User: The target is the DUF2573 domain-containing protein from Bacillaceae, possibly one domain of it. Its sequence is: MEQTTFVKQLEALLEKYAELLVGQSDEETTEKVKMYALYTHIAKTMPALAQHWNALYPDAKNEMKALMLEIKRLNEQKRQSGDSSR
The binder is a 91-residue minibinder, two helices joined by a loop, and it starts as: MSKNDDDDDDDKRAAKLIAFVIILITNLETTLEIIERKRKARDGDDDDDDDDDDDDDLEDIIEFQEEMYDDRKEILKVVKKLFKKLLKAAS
What does the site look like?

Advisor: It is a helical surface with two characters. One stretch is mostly greasy: F6, V7, L10, L13, L14, Y17, L20 and L21 of the target. The other mixes greasy and polar residues: Y36, L38, T40, H41, K44, K61, K65, M68, I71, K72 and N75. The binder lays both helices across it. Keep in mind that the structures and binding outcomes we discuss are all computed; none has been measured. Each mutant is compared with the baseline, the best design so far.

User: Take R13F, F20L and M68F together. In the starting binder, R13 and F20 sit on helix 1, against target V7 and against L14, K34 and L38. M68, on helix 2, touches target L21 and N75. If you tried all three, what outcome for binding would you anticipate?

Advisor: A decline, by prediction, so the baseline stays as it was. The modelled pose is too uncertain to say what the new side chains touch, so the contacts don't explain the drop, and no single substitution can be blamed.

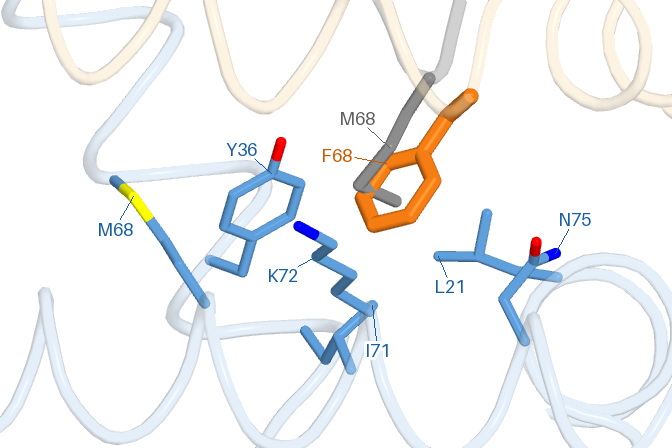
Close-up of M68F, with the old side chain in gray, the new one in orange and target residues L21, Y36, M68, I71, K72 and N75 in blue. Here and below, any dashes link polar atoms that lie close in one sampled model; the text counts only contacts that most of the models share.

User: Next, F20W, D54L and Q65E. F20 lies against target L14, K34 and L38. D54, in the loop, has no steady contact, and Q65 on helix 2 only grazes target Y36 and K44. Were the binder to carry these, how would it fare relative to the baseline?

Advisor: Likely better, according to the predictions, and this mutant becomes the baseline. W20 keeps the old contacts and adds target M35. E65 hydrogen-bonds to Y36 and forms a salt bridge with K44, while L54 still touches nothing steadily. A plausible contributor is the negative charge now facing a target lysine, but the three changes came together, so the credit is shared.

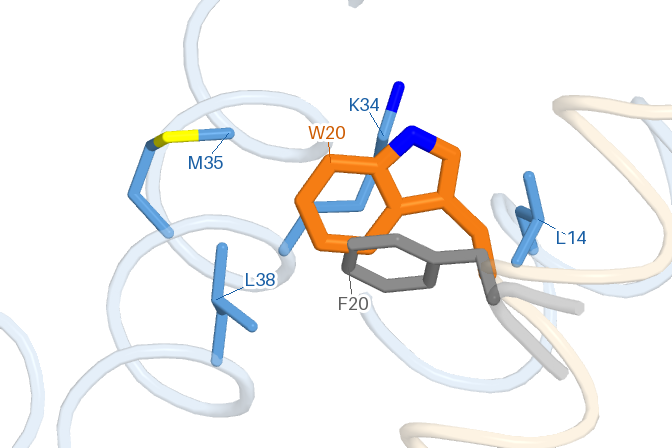
Close-up of F20W beside target residues L14, K34, M35 and L38.

User: Now L82A alone. L82 is on helix 2 and packs against target L13. Is binding impaired by it?

Advisor: No, it's predicted to be preserved, at about the same level, and the baseline is kept. A82 hardly reaches L13, but the binder's V79 now packs there. That may be why losing a large greasy side chain costs so little.

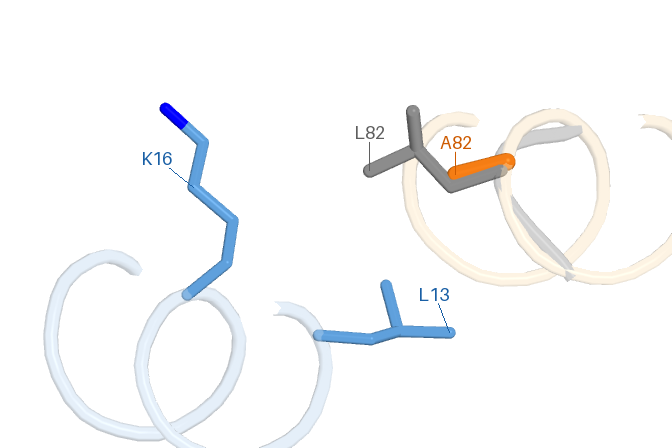
Close-up of L82A beside target residues L13 and K16.

User: What about D57Y, L58I and L86N, all on helix 2? D57 makes a salt bridge with target K61, L58 packs on K44, and L86 nestles among F6, Q9 and L10. Is this mutant better, worse or the same as the baseline for binding the target?

Advisor: Worse, the model predicts, so it isn't carried forward. Y57 packs on target Y39, K61 and K65 but has no charge to offer the lysines. I58 shifts to A43. N86 hydrogen-bonds to the backbone of Q9 and loses F6 and L10. My inference is that a polar side chain suits that greasy spot poorly, though any of the three could be responsible.

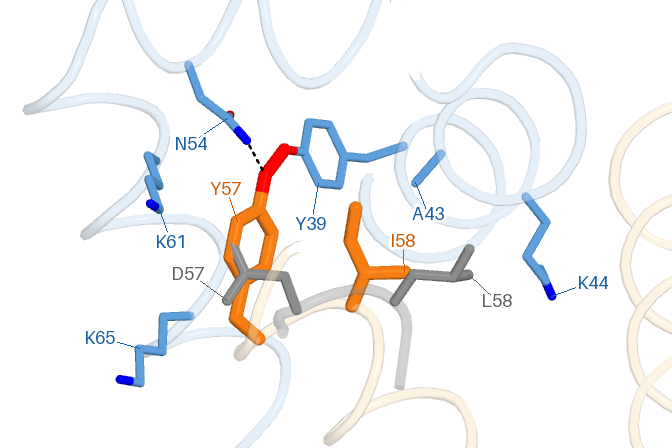
Close-up of D57Y and L58I beside target residues Y39, A43, K44, N54, K61 and K65.

User: Suppose the baseline acquires D11N, L24N and L86Q. D11 and L24 are on helix 1; D11 is only marginally near target Q3, and L24 packs on Y17. L86 still covers F6, Q9 and L10. Which direction would binding move?

Advisor: Downward, most likely, in the predictions, and the baseline holds. N11 and N24 keep roughly the contacts they replaced. Q86 bonds to the backbone of Q9 but, like N86 before it, gives up F6 and L10. Losing that greasy contact may be the cost, although the group doesn't prove it.

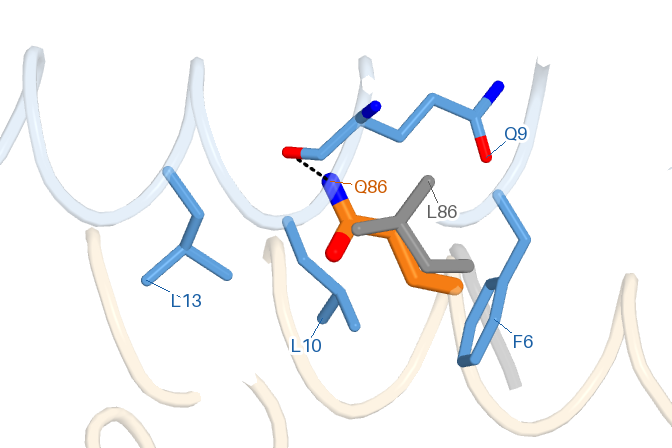
Close-up of L86Q beside target residues F6, Q9, L10 and L13.

User: Then I61L, F64W and E65Q, all on helix 2. I61 packs on target T40 and M68; F64 on Y36, I71 and K72; E65 has its hydrogen bond to Y36 and salt bridge with K44. Does this mutant outperform the baseline?

Advisor: No, the two are predicted to perform alike, and the baseline stays. L61 now meets K65, M68 and L69, and W64 meets K72 and N75. Q65 keeps the bond to Y36 and packs near K44, but, being neutral, has no salt bridge. Gains and losses may cancel here; the grouping can't show it.

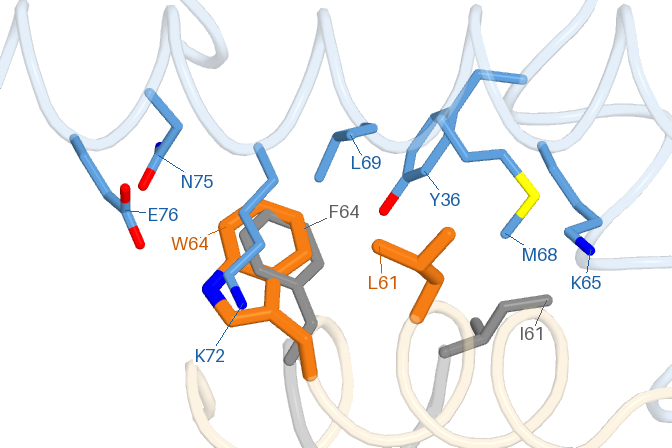
Close-up of F64W and I61L beside target residues Y36, K65, M68, L69, K72, N75 and E76.

User: L58F by itself: L58 rests on target K44. What outcome would you anticipate?

Advisor: Essentially no change, as modelled, so L58 remains in the baseline. F58 still packs on K44 and also reaches A43. One greasy side chain has replaced another, which probably explains the small effect.

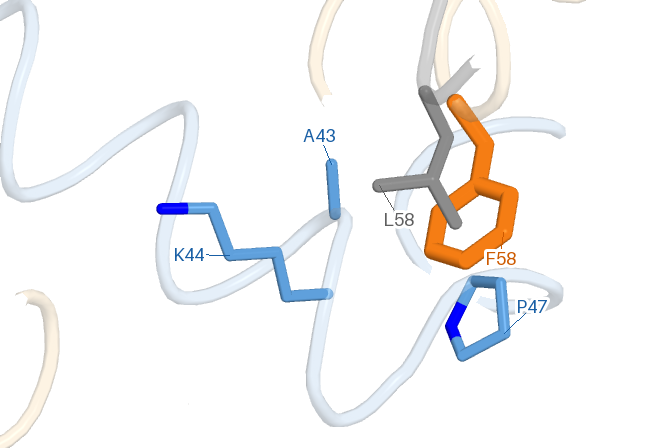
Close-up of L58F beside target residues A43, K44 and P47.

User: Now T30V, M68N and L86I. T30 is on helix 1 against target K44. M68 on helix 2 packs on N75, and L86 on F6, Q9 and L10. How would the binder fare with these, relative to the baseline?

Advisor: Likely better, the predictions say, and this mutant is the new baseline. V30 touches K44 and T45, N68 hydrogen-bonds to target N75 and R79, and I86 keeps all of L86's contacts while adding L13. A polar side chain at 68 seems a reasonable match for those polar neighbors, but nothing isolates it from the other two.

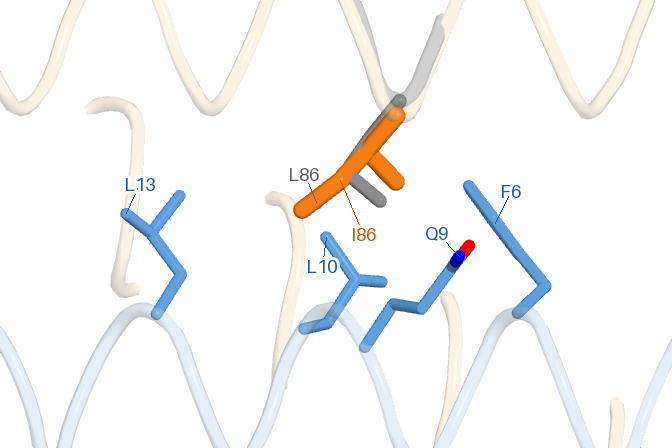
Close-up of L86I beside target residues F6, Q9, L10 and L13.

User: F64W again, this time alone on the new baseline. F64 packs on target I71, K72 and N75. Is binding impaired?

Advisor: Not at all; it's predicted to be enhanced, and W64 joins the baseline. W64 holds those three contacts and adds Y36. Here the substitution stands alone, so the predicted gain belongs to it. The larger aromatic surface is the likely reason.

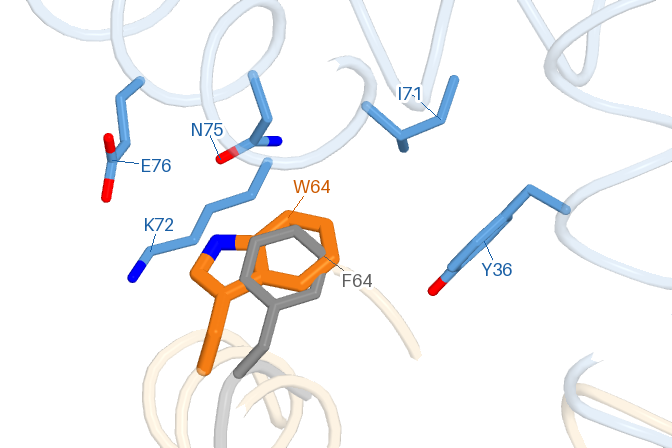
Close-up of F64W beside target residues Y36, I71, K72, N75 and E76.

User: D53L, in the loop. D53 is only loosely near target P47 and Q51. Is this mutant better, worse or the same?

Advisor: The same, by prediction, and D53 stays in the baseline. With L53 in place, the binder's own backbone at that position hydrogen-bonds to Q51. As the side chain isn't making that bond, and the site is at the margin, a flat result is unsurprising.

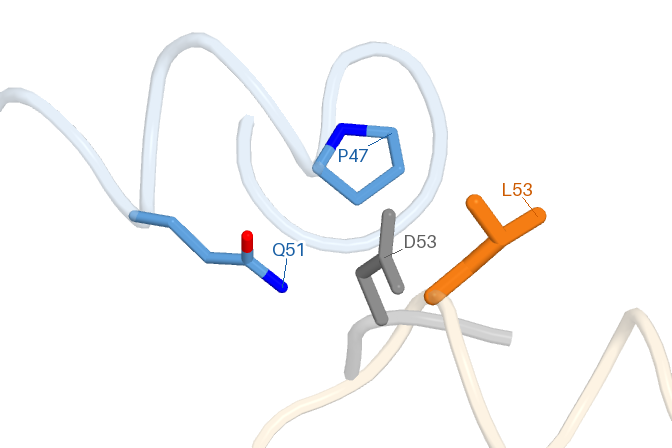
Close-up of D53L beside target residues P47 and Q51.

User: Say the baseline acquires L17N, V21I and D53L. L17 and V21 are on helix 1: L17 packs on target V7, L10 and E11, and V21 on L13 and L14. D53 is as before. Which way does binding go?

Advisor: Probably nowhere; it's predicted to stay flat, and the baseline is unchanged. N17 touches L10 and L14, I21 adds L10 to V21's contacts, and L53 packs on P47 with the backbone bond to Q51. I21's extra greasy contact might offset what N17 gives up, but that is a guess from a group.

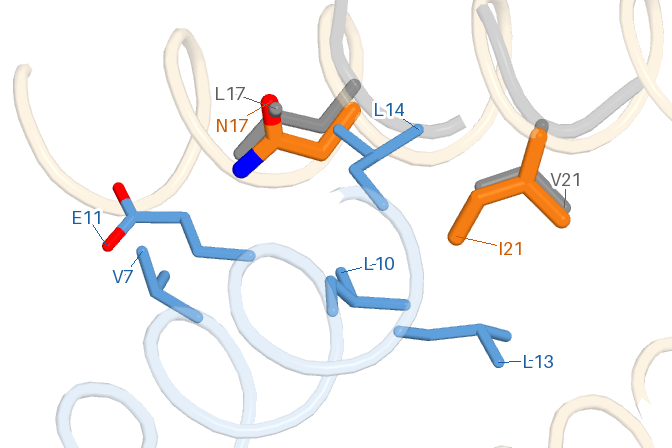
Close-up of L17N and V21I beside target residues V7, L10, E11, L13 and L14.

User: T31I, I61R and L82Q? T31 on helix 1 hydrogen-bonds to target K44. On helix 2, I61 packs on M68 and L82 on L13. Does that mutant outperform the baseline?

Advisor: No, it's predicted to underperform by a wide margin, and it is dropped. I31 packs on T40 but loses the bond to K44. R61 actually gains contacts, with Y36, Y39, T40 and M68, and Q82 still touches L13. So a count of neighbors doesn't account for the fall. One possibility is that R61 adds positive charge to a lysine-rich area.

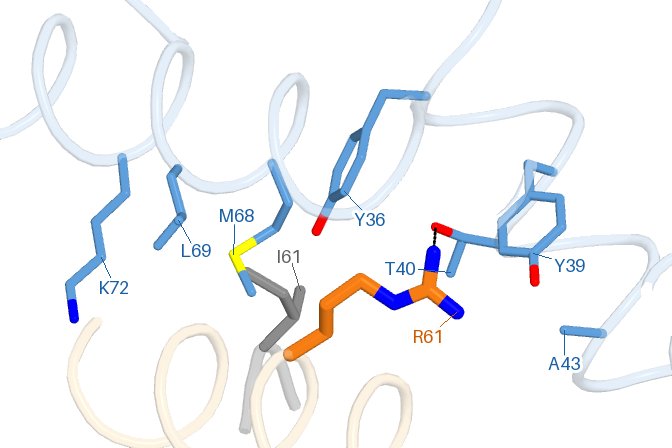
Close-up of I61R beside target residues Y36, Y39, T40, A43, M68, L69 and K72.

User: L17N alone, then, with L17 packed on target V7, L10 and E11. What would you anticipate?

Advisor: Essentially no change in predicted binding, so L17 is kept. N17 packs on L10, and its side chain hydrogen-bonds to the backbone of V7. That new polar contact may make up for the lost greasy one.

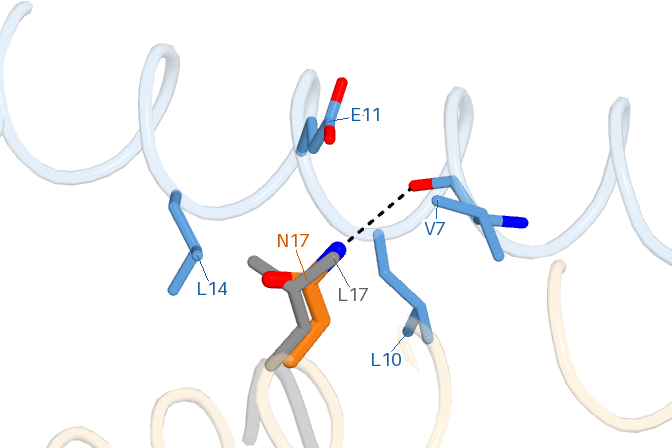
Close-up of L17N beside target residues V7, L10, E11 and L14.

User: And L17E with L54I and W64K? L17 has the contacts you just heard, L54 in the loop packs on target P47, and W64 covers Y36, I71, K72 and N75. How would this binder fare against the baseline?

Advisor: Likely far worse, according to the model, and the baseline stands. E17 still packs on L10 and E11, but its negative charge sits close to E11's. I54 only skims Q51, and K64 has no steady contact at all. Repulsion at E11 and the loss of W64's aromatic surface are both plausible causes, and they can't be separated here.

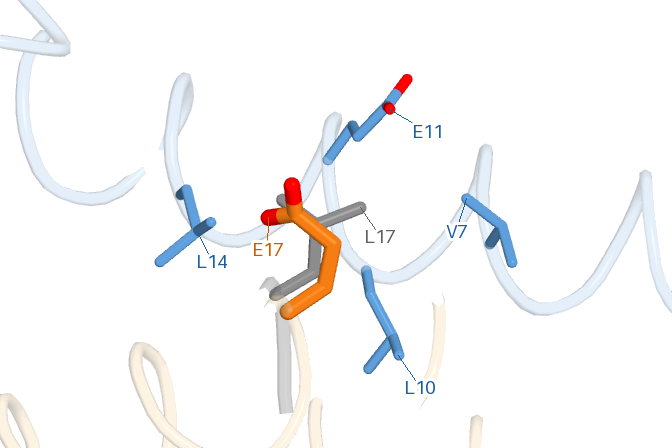
Close-up of L17E beside target residues V7, L10, E11 and L14.

User: D71E, on helix 2. D71 is just within reach of target L20 and N75. Is binding impaired?

Advisor: No, it's predicted to be preserved, and D71 stays in the baseline. E71, with its longer side chain, hydrogen-bonds to N75 and forms salt bridges with K78 and R79. Why those additions bring no predicted gain isn't clear from the contacts.

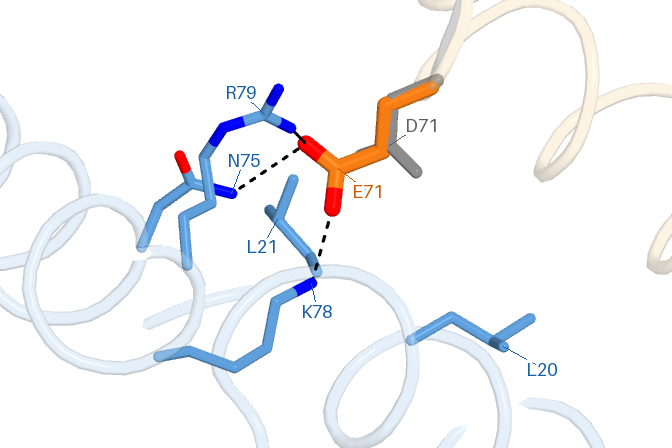
Close-up of D71E beside target residues L20, L21, N75, K78 and R79.

User: K12A, on helix 1, where K12 has no steady target contact. Better, worse or the same?

Advisor: The same, as computed, so K12 is retained. A12 touches nothing on the target either, which fits a position that contributes little directly.

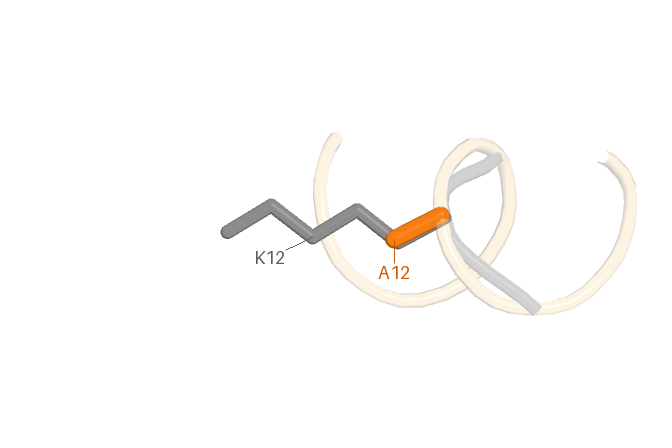
Close-up of K12A, with no target residue close enough to be drawn.

User: If the baseline takes on W20M, D45G and D53L, which direction? W20 packs on target L14, K34, M35 and L38; D45 in the loop has no steady contact, and D53 is still marginal.

Advisor: Probably neither; binding is predicted to stay about level, and the baseline remains. M20 keeps only L14 and K34, G45 touches nothing, and L53 again packs on P47 with its backbone bonded to Q51. M20 is still greasy, which may soften the loss of the aromatic ring.

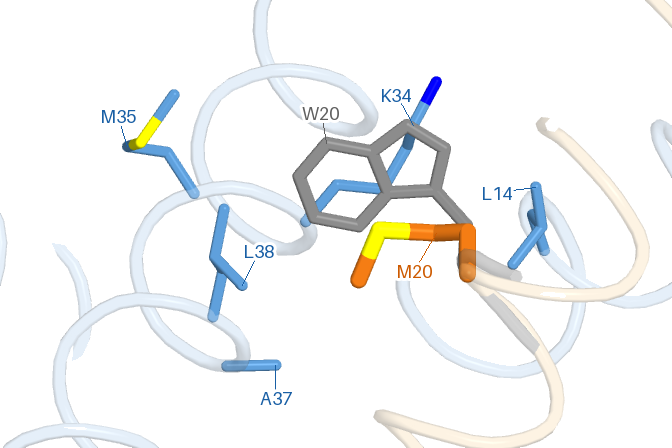
Close-up of W20M beside target residues L14, K34, M35, A37 and L38.

User: Does L24M with L58M and L82I outperform the baseline? L24 packs on target L14 and Y17, L58 on T40, A43 and K44, and L82 on L13.

Advisor: No, they're predicted to perform alike, so none is adopted. M24 adds L13, M58 adds M68, and I82 holds L13. All three swaps keep the side chains greasy, a likely reason for the level result.

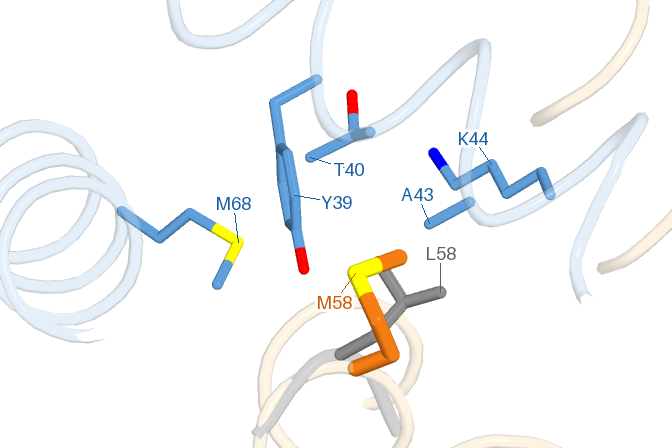
Close-up of L58M beside target residues Y39, T40, A43, K44 and M68.

User: Now L58H, V79A and I86R, all on helix 2. L58 is as before, V79 packs on target L13 and Y17, and I86 on F6, Q9, L10 and L13. What outcome would you anticipate?

Advisor: A large decline, by prediction, and the baseline is unchanged. H58 keeps only A43, A79 only L13, and R86 only F6. A charged side chain in the greasy pocket around F6 is a likely problem, but all three positions lose contacts, so the blame is shared.

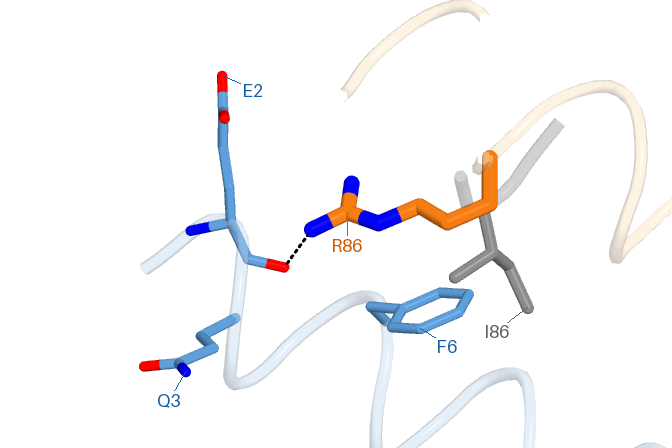
Close-up of I86R, with the old binder laid onto the new pose, beside target residues E2, Q3 and F6.

User: Which design is the overall best, then?

Advisor: The baseline as it now stands, with F20W, T30V, D54L, F64W, Q65E, M68N and L86I relative to the start. It is predicted to bind far better than the starting design, with a confidently modelled interface: MSKNDDDDDDDKRAAKLIAWVIILITNLEVTLEIIERKRKARDGDDDDDDDDDLDDDLEDIIEWEEENYDDRKEILKVVKKLFKKILKAAS

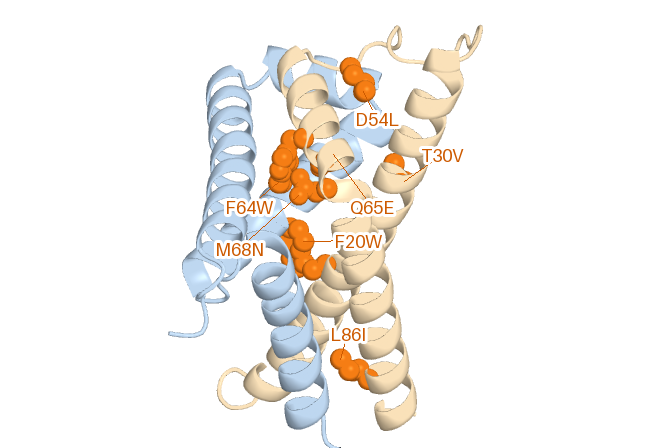
The whole final complex, with the target in pale blue, the binder in pale orange and the side chains that differ from the start as orange spheres.

User: What does this target want from a binder?

Advisor: Start with position 64. The predictions favor a broad aromatic there, against target Y36, I71, K72 and N75. W64 is the one gain that was isolated, while lysine appeared in a mutant that fell far.

At 86, they favor a branched greasy side chain, leucine or isoleucine, among F6, L10 and L13. Asparagine, glutamine and arginine each appeared only in declining groups, so avoid polar or charged groups there, with the caution that none was tried alone.

Near the target's lysines, negative charge looks useful: D57 faces K61 and K65, and E65 faces K44. The support is modest, since E65Q came in a group that held level. Position 61 is better left greasy, as arginine there came with a steep predicted loss. At 68, asparagine suits N75 and R79 and was part of an improved group, whereas phenylalanine was part of a worse one.

Position 20 favors a large greasy side chain, with tryptophan in the best design and methionine tolerated in a group. Position 58 accepts leucine, phenylalanine or methionine; histidine and isoleucine appeared only in losing groups. Position 17 takes leucine or asparagine, but a negative charge beside E11 is best avoided.

Some places are forgiving. L82A, D53L, D71E and K12A each left predicted binding about level, so new contacts at the margin, even salt bridges, don't guarantee a gain. The predictions favor spending effort on the greasy core and on matching charges next to it.